# Side-chain replacements in a nanobody against mannose-6-phosphate isomerase

The target was a cupin-superfamily mannose-6-phosphate isomerase from *Pseudomonas*.

Target sequence: MPGRVHTHDKHVDSRILLGTLTNLQYAVSEVETGAWPLYEAHYHGDRYLKQTTNLLRKTSTRVDLSAGEPARMLAGDSYRIERHTFHEAVPLPGLTTCTLVCMHSPAPGSIKVVGVDGYPDVLSFERSEHPGHLFLRHI

Starting nanobody, numbered sequentially rather than by an antibody scheme: QVQLQESGGGLVQAGGSLRLSCKASGIKVSYARITWYRQAPGKERELVALILLPRTSVTVDSVKGRFTISRDNVQNTVYLEMNNLKPEDTAVYYCNALSWFDDENYWGQGTQVTVSS

The two are predicted to dock like this:
């Protein structure tokens, strides 16, 4: 999916099982002259089915954003992203990172993605999956 | 094809300054996450600073106030301005580009920074 800075419509609790990851949370304000376009995720059918085609649609909203302090997480660490909070998770390149994720406490509102200018108004994306047995070698 | 070339490393005395450059081709720095990493001998590669969008930059605590990351979209180059250098800043510094459109990471070959006491 294009765009790394996004929200969830649920609280996300994560525990790092293997590897490292840096979490960045963003303060976001909607302003007419904002530097970034805002996209919304639109899921087609059951969003949990693999290979379901989904869309990002550019909205008329623009935003300014500033990153908070980066939070470096190691194996055994846990953290929460509150619903509707803009964030980005940055794994260490070249190292396998595995997390256990619990998503809960849904609330109304769309999943939002911060974009950049010069991309199409509508982008398609699909979910992918990985074989679970590869992770057993690391746990 | 995407290529990243770091430059500006060298030997410097503690308290000194260097400016590293990451010149990109085959990708626009305005459409990518550009991250500086460093790796000291025998240690894991660690994130130092990143720049995402025109007004968003992040530095880690150990270099906050000393290092500044910036972007020149005309030259397609990202800079790491390093001030008040300390011996613990000694490392090979790498730039990394992550395309906004795919999950491919692109790496430069690195530039050595050595800070003598």
């Amino acid at each position: 999916m294009p765009g790394r800075v996004h929200t969830h419509d649920k609280h996300v609790d994560s525990r790092i099982l293997l590897g490292t990851l840096t979490n960045l949370q963003y303060a976001v304000s909607e302003v007419e002259t904002g530097a970034w376009p805002l996209y919304e995720a639109h899921y087609h059918g059951d969003r949990y089915l693999k290979q379901t085609t989904n869309l990002l649609r550019k909205t008329s909203t623009r935003v300014d954003l500033s990153a908070g302090e980066p939070a470096r997480m190691l194996a055994g660490d846990s953290y929460r992203i509150e619903r509707h909070t803009f964030h980005e998770a940055v794994p260490l390149p070249g190292l396998t990172t595995c997390t256990l994720v619990c998503m809960h406490s849904p609330a109304p509102g769309s999943i939002k993605v911060v974009g950049v200018d010069g991309y199409p108004d509508v982008l398609s994306f699909e979910r992918s999956e990985h074989p679970g047995h590869l992770f057993l070698r690391h746990i | 094809q995407v290529q990243l070339q770091e430059s500006g490393g060298g030997l410097v005395q503690a308290g000194g300054s260097l400016r590293l450059s990451c010149k990109a081709s085959g990708i626009k720095v305005s459409y990518a996450r550009i991250t500086w990493y460093r790796q000291a001998p025998g240690k894991e590669r660690e994130l130092v600073a990143l720049i995402l969008l025109p007004r968003t930059s992040v530095t880690v605590d150990s270099v906050k106030g000393r290092f500044t990351i910036s972007r020149d979209n005309v030259q397609n180059t990202v800079y790491l301005e390093m001030n008040n250098l300390k011996p613990e800043d000694t490392a090979v510094y790498y730039c990394n580009a992550l395309s906004w459109f795919d999950d491919e990471n692109y790496w430069g070959q690195g530039t050595q920074v050595t800070v003598s006491s």

All structures and binding effects here were computed predictions, and experiments might show otherwise.

## CDR2 and the neighbouring loops

With p.Leu50Tyr and p.Phe101Ile in place, predicted binding fell. In the parent, the starting nanobody, Leu50 of CDR2 grazed target Leu24, and Phe101 of CDR3 rested against target Tyr119. The mutant could not be placed reliably on the target, so its contacts offered no explanation.

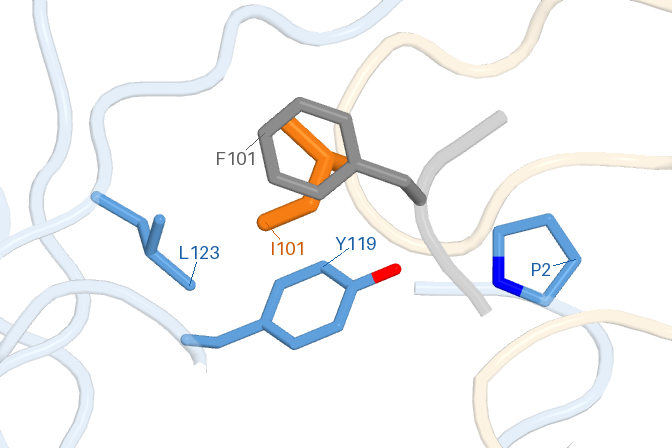
The p.Phe101Ile replacement, with the old side chain gray, the new one orange, and target Pro2, Tyr119 and Leu123 blue. Only one of the repeated predictions is pictured each time, with dashes for its possible hydrogen bonds; the text counts only contacts that most of the models share.

Modelled binding strength for the p.Leu50Trp mutant seemed level with the parent's. The indole ring lay against target Thr22 and Leu24, where leucine had only brushed the latter. There was apparently room for a large side chain but little reward for it, and the parent was kept.

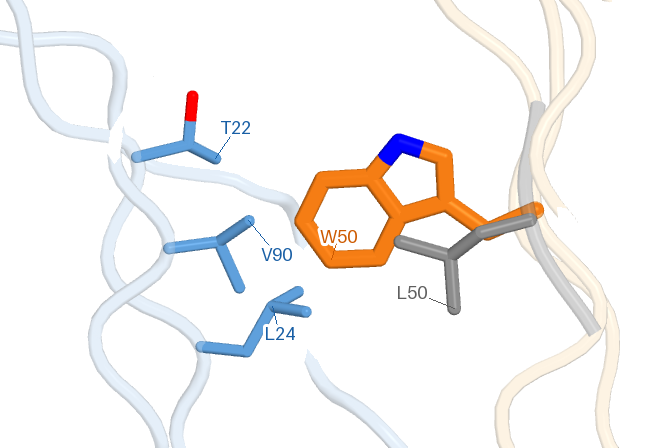
The p.Leu50Trp replacement beside target Thr22, Leu24 and Val90.

The mutant carrying p.Leu53Pro and p.Ser99Asp was expected to bind on par with the parent. In CDR2, Pro53 kept leucine's contact with target Trp36 but lost target Val116. In CDR3, Asp99 hydrogen-bonded to target Tyr119, whereas serine had had no stable partner. Loss and gain may have cancelled, and neither replacement was retained.

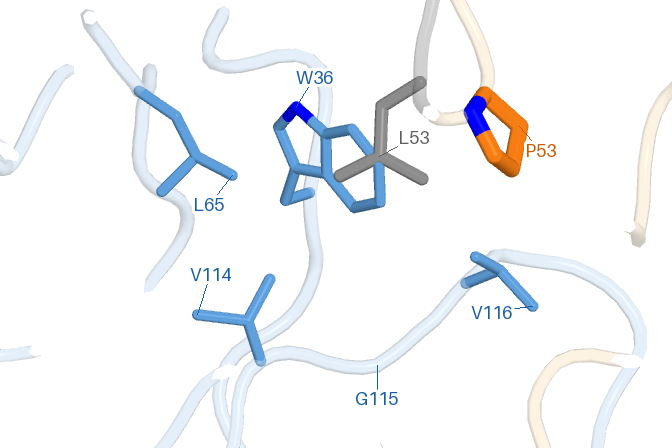
The p.Leu53Pro replacement near target Trp36, Leu65 and Val116.

In the prediction, p.Leu52Phe rendered the nanobody less potent at binding the target. Leu52 of CDR2 had leaned on target Tyr26, and the mutant had no dependable binding orientation. A larger, rigid ring may have fitted this spot less well than leucine, which stayed.

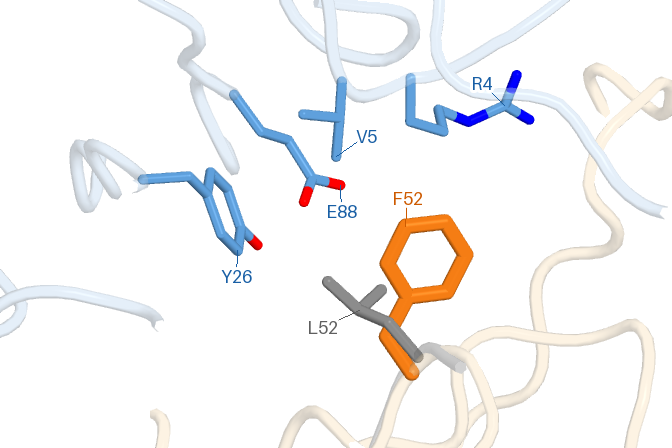
The p.Leu52Phe replacement with target Arg4, Tyr26 and Glu88.

Together, p.Leu52Tyr and p.Val58Tyr seemed to diminish predicted affinity. They removed the CDR2 leucine beside target Tyr26 and the valine against target Leu24 and Pro70, and the resulting complex was too uncertain to interpret. The outcome was consistent with position 52 disfavouring rings, although Tyr58 could also have been responsible. Both were dropped.

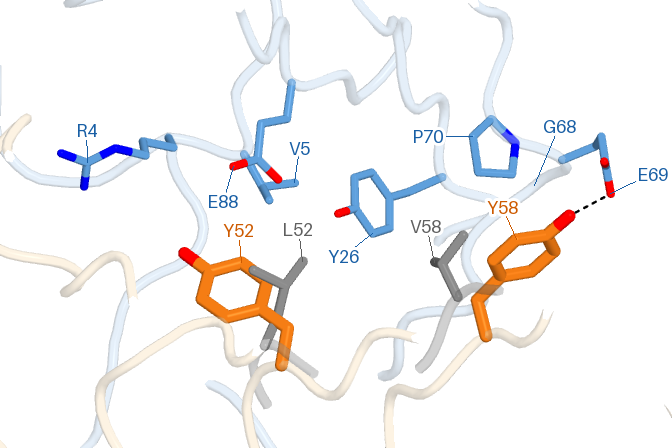
The p.Leu52Tyr and p.Val58Tyr replacements with target Tyr26, Glu69 and Pro70.

Under p.Tyr31Phe and p.Phe101Ile, computed binding was essentially unaffected, and the parent remained. Position 31 of CDR1 lost its contact with target Val116, and position 101 lost target Tyr119. Meanwhile, binder Leu52 and Thr56 picked up target Trp36, perhaps in compensation. The tolerance of Ile101 here pointed tentatively to Tyr50 as the first mutant's liability.

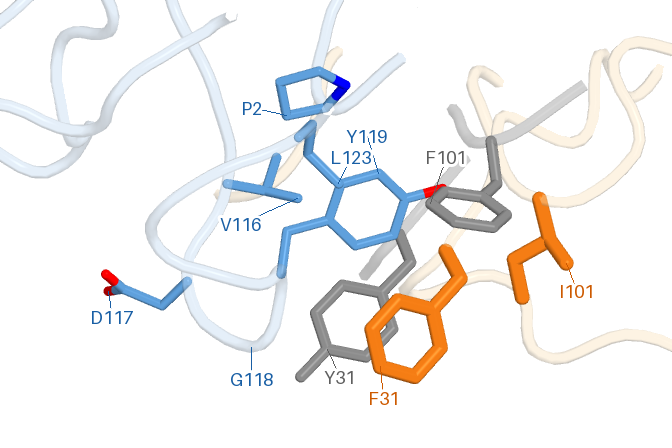
The p.Tyr31Phe and p.Phe101Ile replacements near target Val116, Asp117 and Tyr119.

With p.Pro54Lys in place, predicted binding rose. Proline in CDR2 had sat against target Trp36, whereas lysine lay along target Ala35 and hydrogen-bonded to the backbone of target Thr33. Binder Leu52 and Trp100 gained contact with target Trp36, although Tyr31 lost target Val116 and Trp100 lost target Gly3. Lysine's reach and its ability to donate hydrogen bonds plausibly suited this stretch of backbone. This mutant became the parent.

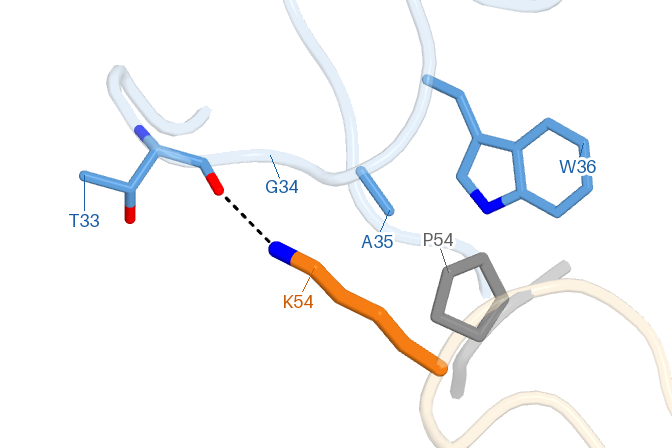
The p.Pro54Lys replacement alongside target Thr33, Gly34, Ala35 and Trp36.

Computed binding strength for the p.Leu50Val mutant seemed far lower than for the new parent. Leu50 had only skimmed target Leu24, and no trustworthy complex emerged with valine, so the contacts did not explain so large a loss. Leucine was retained.

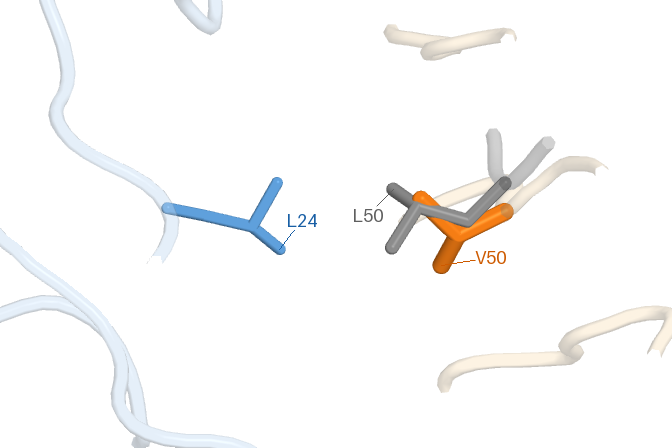
The p.Leu50Val replacement next to target Leu24.

## CDR3 and the target's loops

The mutant combining p.Trp100Phe and p.Asn105Asp was expected to bind far more weakly than the parent. Trp100 had touched target Trp36 and Val116, with a backbone hydrogen bond to target Tyr119, while Asn105 had rested on target Pro93. The mutant's position on the target was unresolved. The smaller ring, the added negative charge or both could have been responsible, and neither was kept.

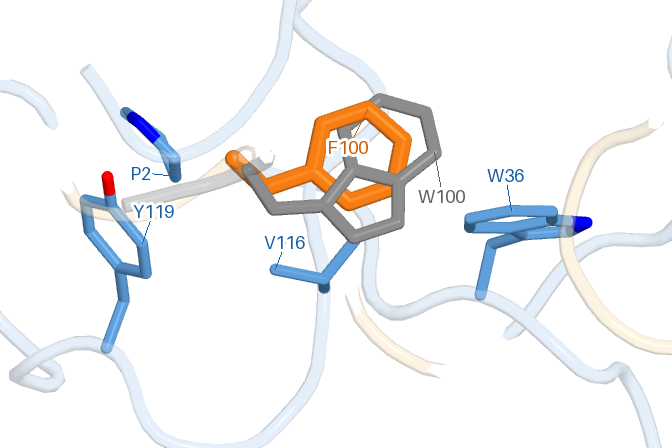
The p.Trp100Phe replacement among target Pro2, Trp36, Val116 and Tyr119.

As modelled, p.Leu53Pro with p.Asn105Tyr rendered the nanobody more potent at binding the target. Pro53 only grazed target Trp36 and Val116, where leucine had pressed on the former. Tyr105 preserved the contact with target Pro93, and binder Arg55 gained contact with target Ala35 and a hydrogen bond to the backbone of target Thr33. Aromatic rings stack well on proline, and Pro53 may have steadied CDR2, but their contributions could not be separated. Both passed into the parent.

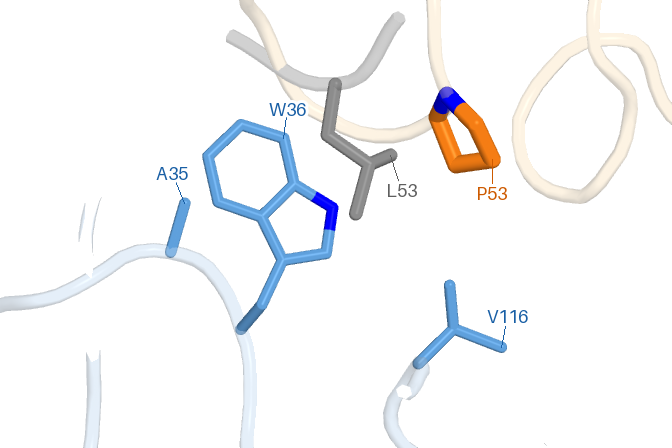
The p.Leu53Pro replacement beside target Ala35, Trp36 and Val116.

The pair p.Tyr31Leu and p.Trp100Tyr seemed to enhance predicted affinity. Leu31 gave up tyrosine's contact with target Val116 and just reached target Asp117. Tyr100 kept target Gly3 and Val116 and added target Arg4, while losing tryptophan's hydrogen bonds with target Pro2 and Tyr119. Binder Asp103 also gained a hydrogen bond to the backbone of target Met1. A closer fit along the target's N-terminal segment may have helped, though neither replacement could be credited alone. This mutant became the parent.

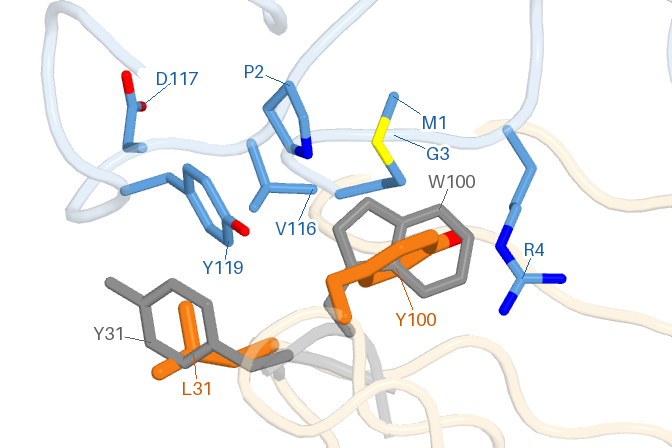
The p.Tyr31Leu and p.Trp100Tyr replacements with target Gly3, Arg4, Val116 and Asp117.

Under p.Val58Thr and p.Tyr100Trp, modelled binding was worse. Thr58 kept valine's contact with target Pro70, added target Ala67 and hydrogen-bonded to the backbone of target Gly68. Trp100 regained its backbone bond to target Tyr119 but lost target Gly3. Elsewhere, binder Tyr37 and Pro53 lost hydrogen bonds to target Pro91 and Trp36, respectively. These losses may have outweighed the gains, and the parent stood.

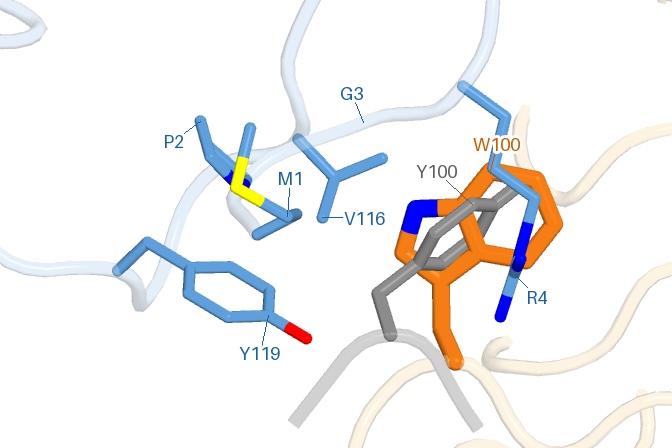
The p.Tyr100Trp replacement near target Gly3, Arg4, Val116 and Tyr119.

With p.Leu98Phe and p.Phe101Pro in place, predicted binding fell. Phe98 met target Arg4 just as leucine had. Phe101 had covered target Val116, Gly118 and Tyr119, but proline scarcely reached the last of these. Lost packing or a constrained CDR3 backbone was a plausible cause, although Phe98 could not be excluded. Neither replacement was adopted.

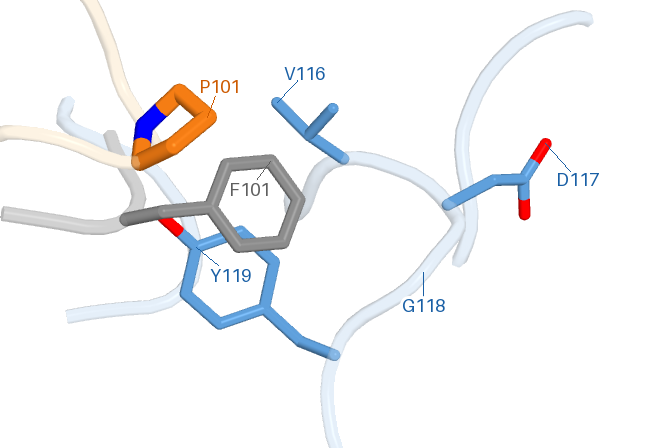
The p.Phe101Pro replacement beside target Val116, Gly118 and Tyr119.

Predicted binding strength for the p.Tyr100Phe mutant seemed far lower than for the parent. The ring still met target Arg4 and Val116 but no longer target Gly3, and binder Tyr37, Leu47 and Thr56 each lost an interaction. Only a hydroxyl group had been removed. It had shown no hydrogen bond to the target, so it may have acted indirectly by positioning the loop. Tyrosine stayed.

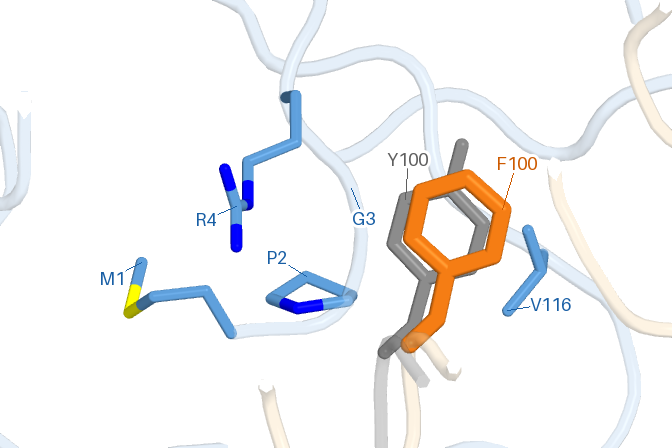
The p.Tyr100Phe replacement with target Gly3, Arg4 and Val116.

## The surfaces around target Trp36 and Glu88

The mutant bearing p.Lys54Tyr and p.Tyr100Phe was expected to bind more weakly than the parent. In that parent, Lys54 touched target Ala35 and formed a salt bridge with target Asp117, despite lying near the positive target Arg62. Tyr54 instead hydrogen-bonded to that aspartate and spread over target Ala35, Trp36 and Val116. Phe100 again lost target Gly3, though it gained a backbone bond to target Tyr119. The decline was milder than with Phe100 alone, suggesting partial compensation by Tyr54, but the parent was kept.

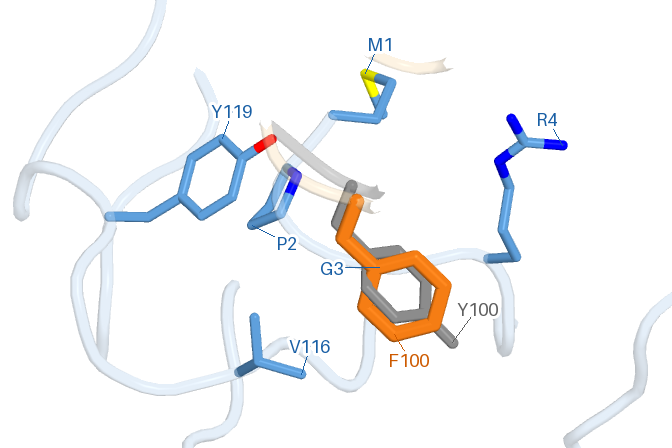
The p.Tyr100Phe replacement among target Gly3, Arg4, Val116 and Tyr119.

In the prediction, p.Arg33Tyr with p.Thr56Val rendered the nanobody far less potent at binding the target. Arg33 of CDR1 had formed a salt bridge with target Glu88 and touched target Val90. Tyr33 hydrogen-bonded to that glutamate and met target Arg4, but supplied no complementary charge. Val56 preserved threonine's packing against target Trp36 and Leu65 but lost the hydrogen bond to the latter's backbone. Either polar loss could have been costly, and both replacements were discarded.

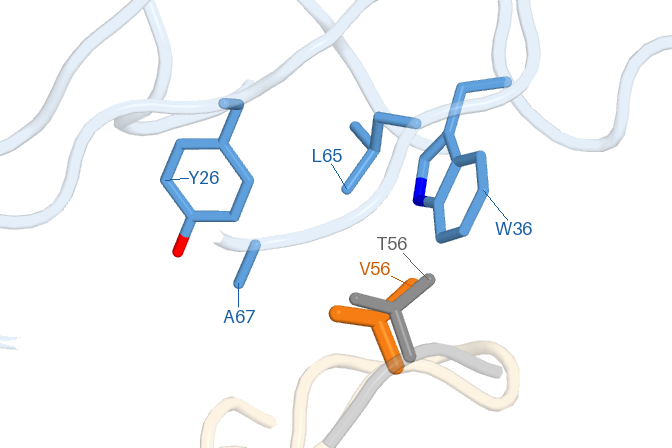
The p.Thr56Val replacement near target Tyr26, Trp36, Leu65 and Ala67.

## The whole interface

The best design carried p.Tyr31Leu, p.Leu53Pro, p.Pro54Lys, p.Trp100Tyr and p.Asn105Tyr. Its interface was modelled with confidence, and it was predicted to bind far better than the starting nanobody.

Final sequence: QVQLQESGGGLVQAGGSLRLSCKASGIKVSLARITWYRQAPGKERELVALILPKRTSVTVDSVKGRFTISRDNVQNTVYLEMNNLKPEDTAVYYCNALSYFDDEYYWGQGTQVTVSS

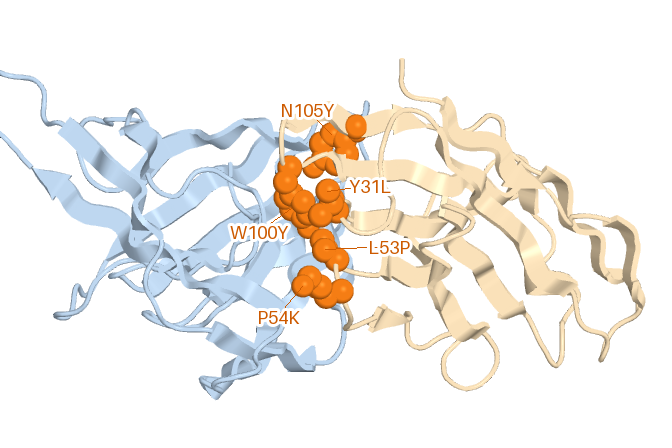
The final complex, with the target pale blue, the nanobody pale orange and the side chains that differ from the start as orange spheres.

In CDR3, the predictions favoured tyrosine at position 100, against target Gly3, Arg4 and Val116. The best design also had aromatic rings at 101, over target Val116 and Tyr119, and at 105, on target Pro93. Tyr105, Pro53 and Leu31 each arrived with another replacement, so their individual value remained uncertain.

In CDR2, the predictions favoured leucine at 50 and 52, facing target Leu24 and Tyr26, and lysine over proline at 54, beside target Ala35. They also favoured keeping two polar residues, tested only together: the positive Arg33 opposite target Glu88, and the hydroxyl-bearing Thr56 beside the backbone of target Leu65. Binder Arg55 and Asp103 formed salt bridges with target Asp64 and Arg4, and framework Tyr37 and Trp107 covered target Leu92 and Pro93, but these four positions were never varied.

The predictions argued most strongly against phenylalanine at 100, valine at 50 and the joint loss of Arg33 and Thr56. They also disfavoured phenylalanine at 52 and, on the evidence of double mutants only, tyrosine at 50 or 52 and proline at 101.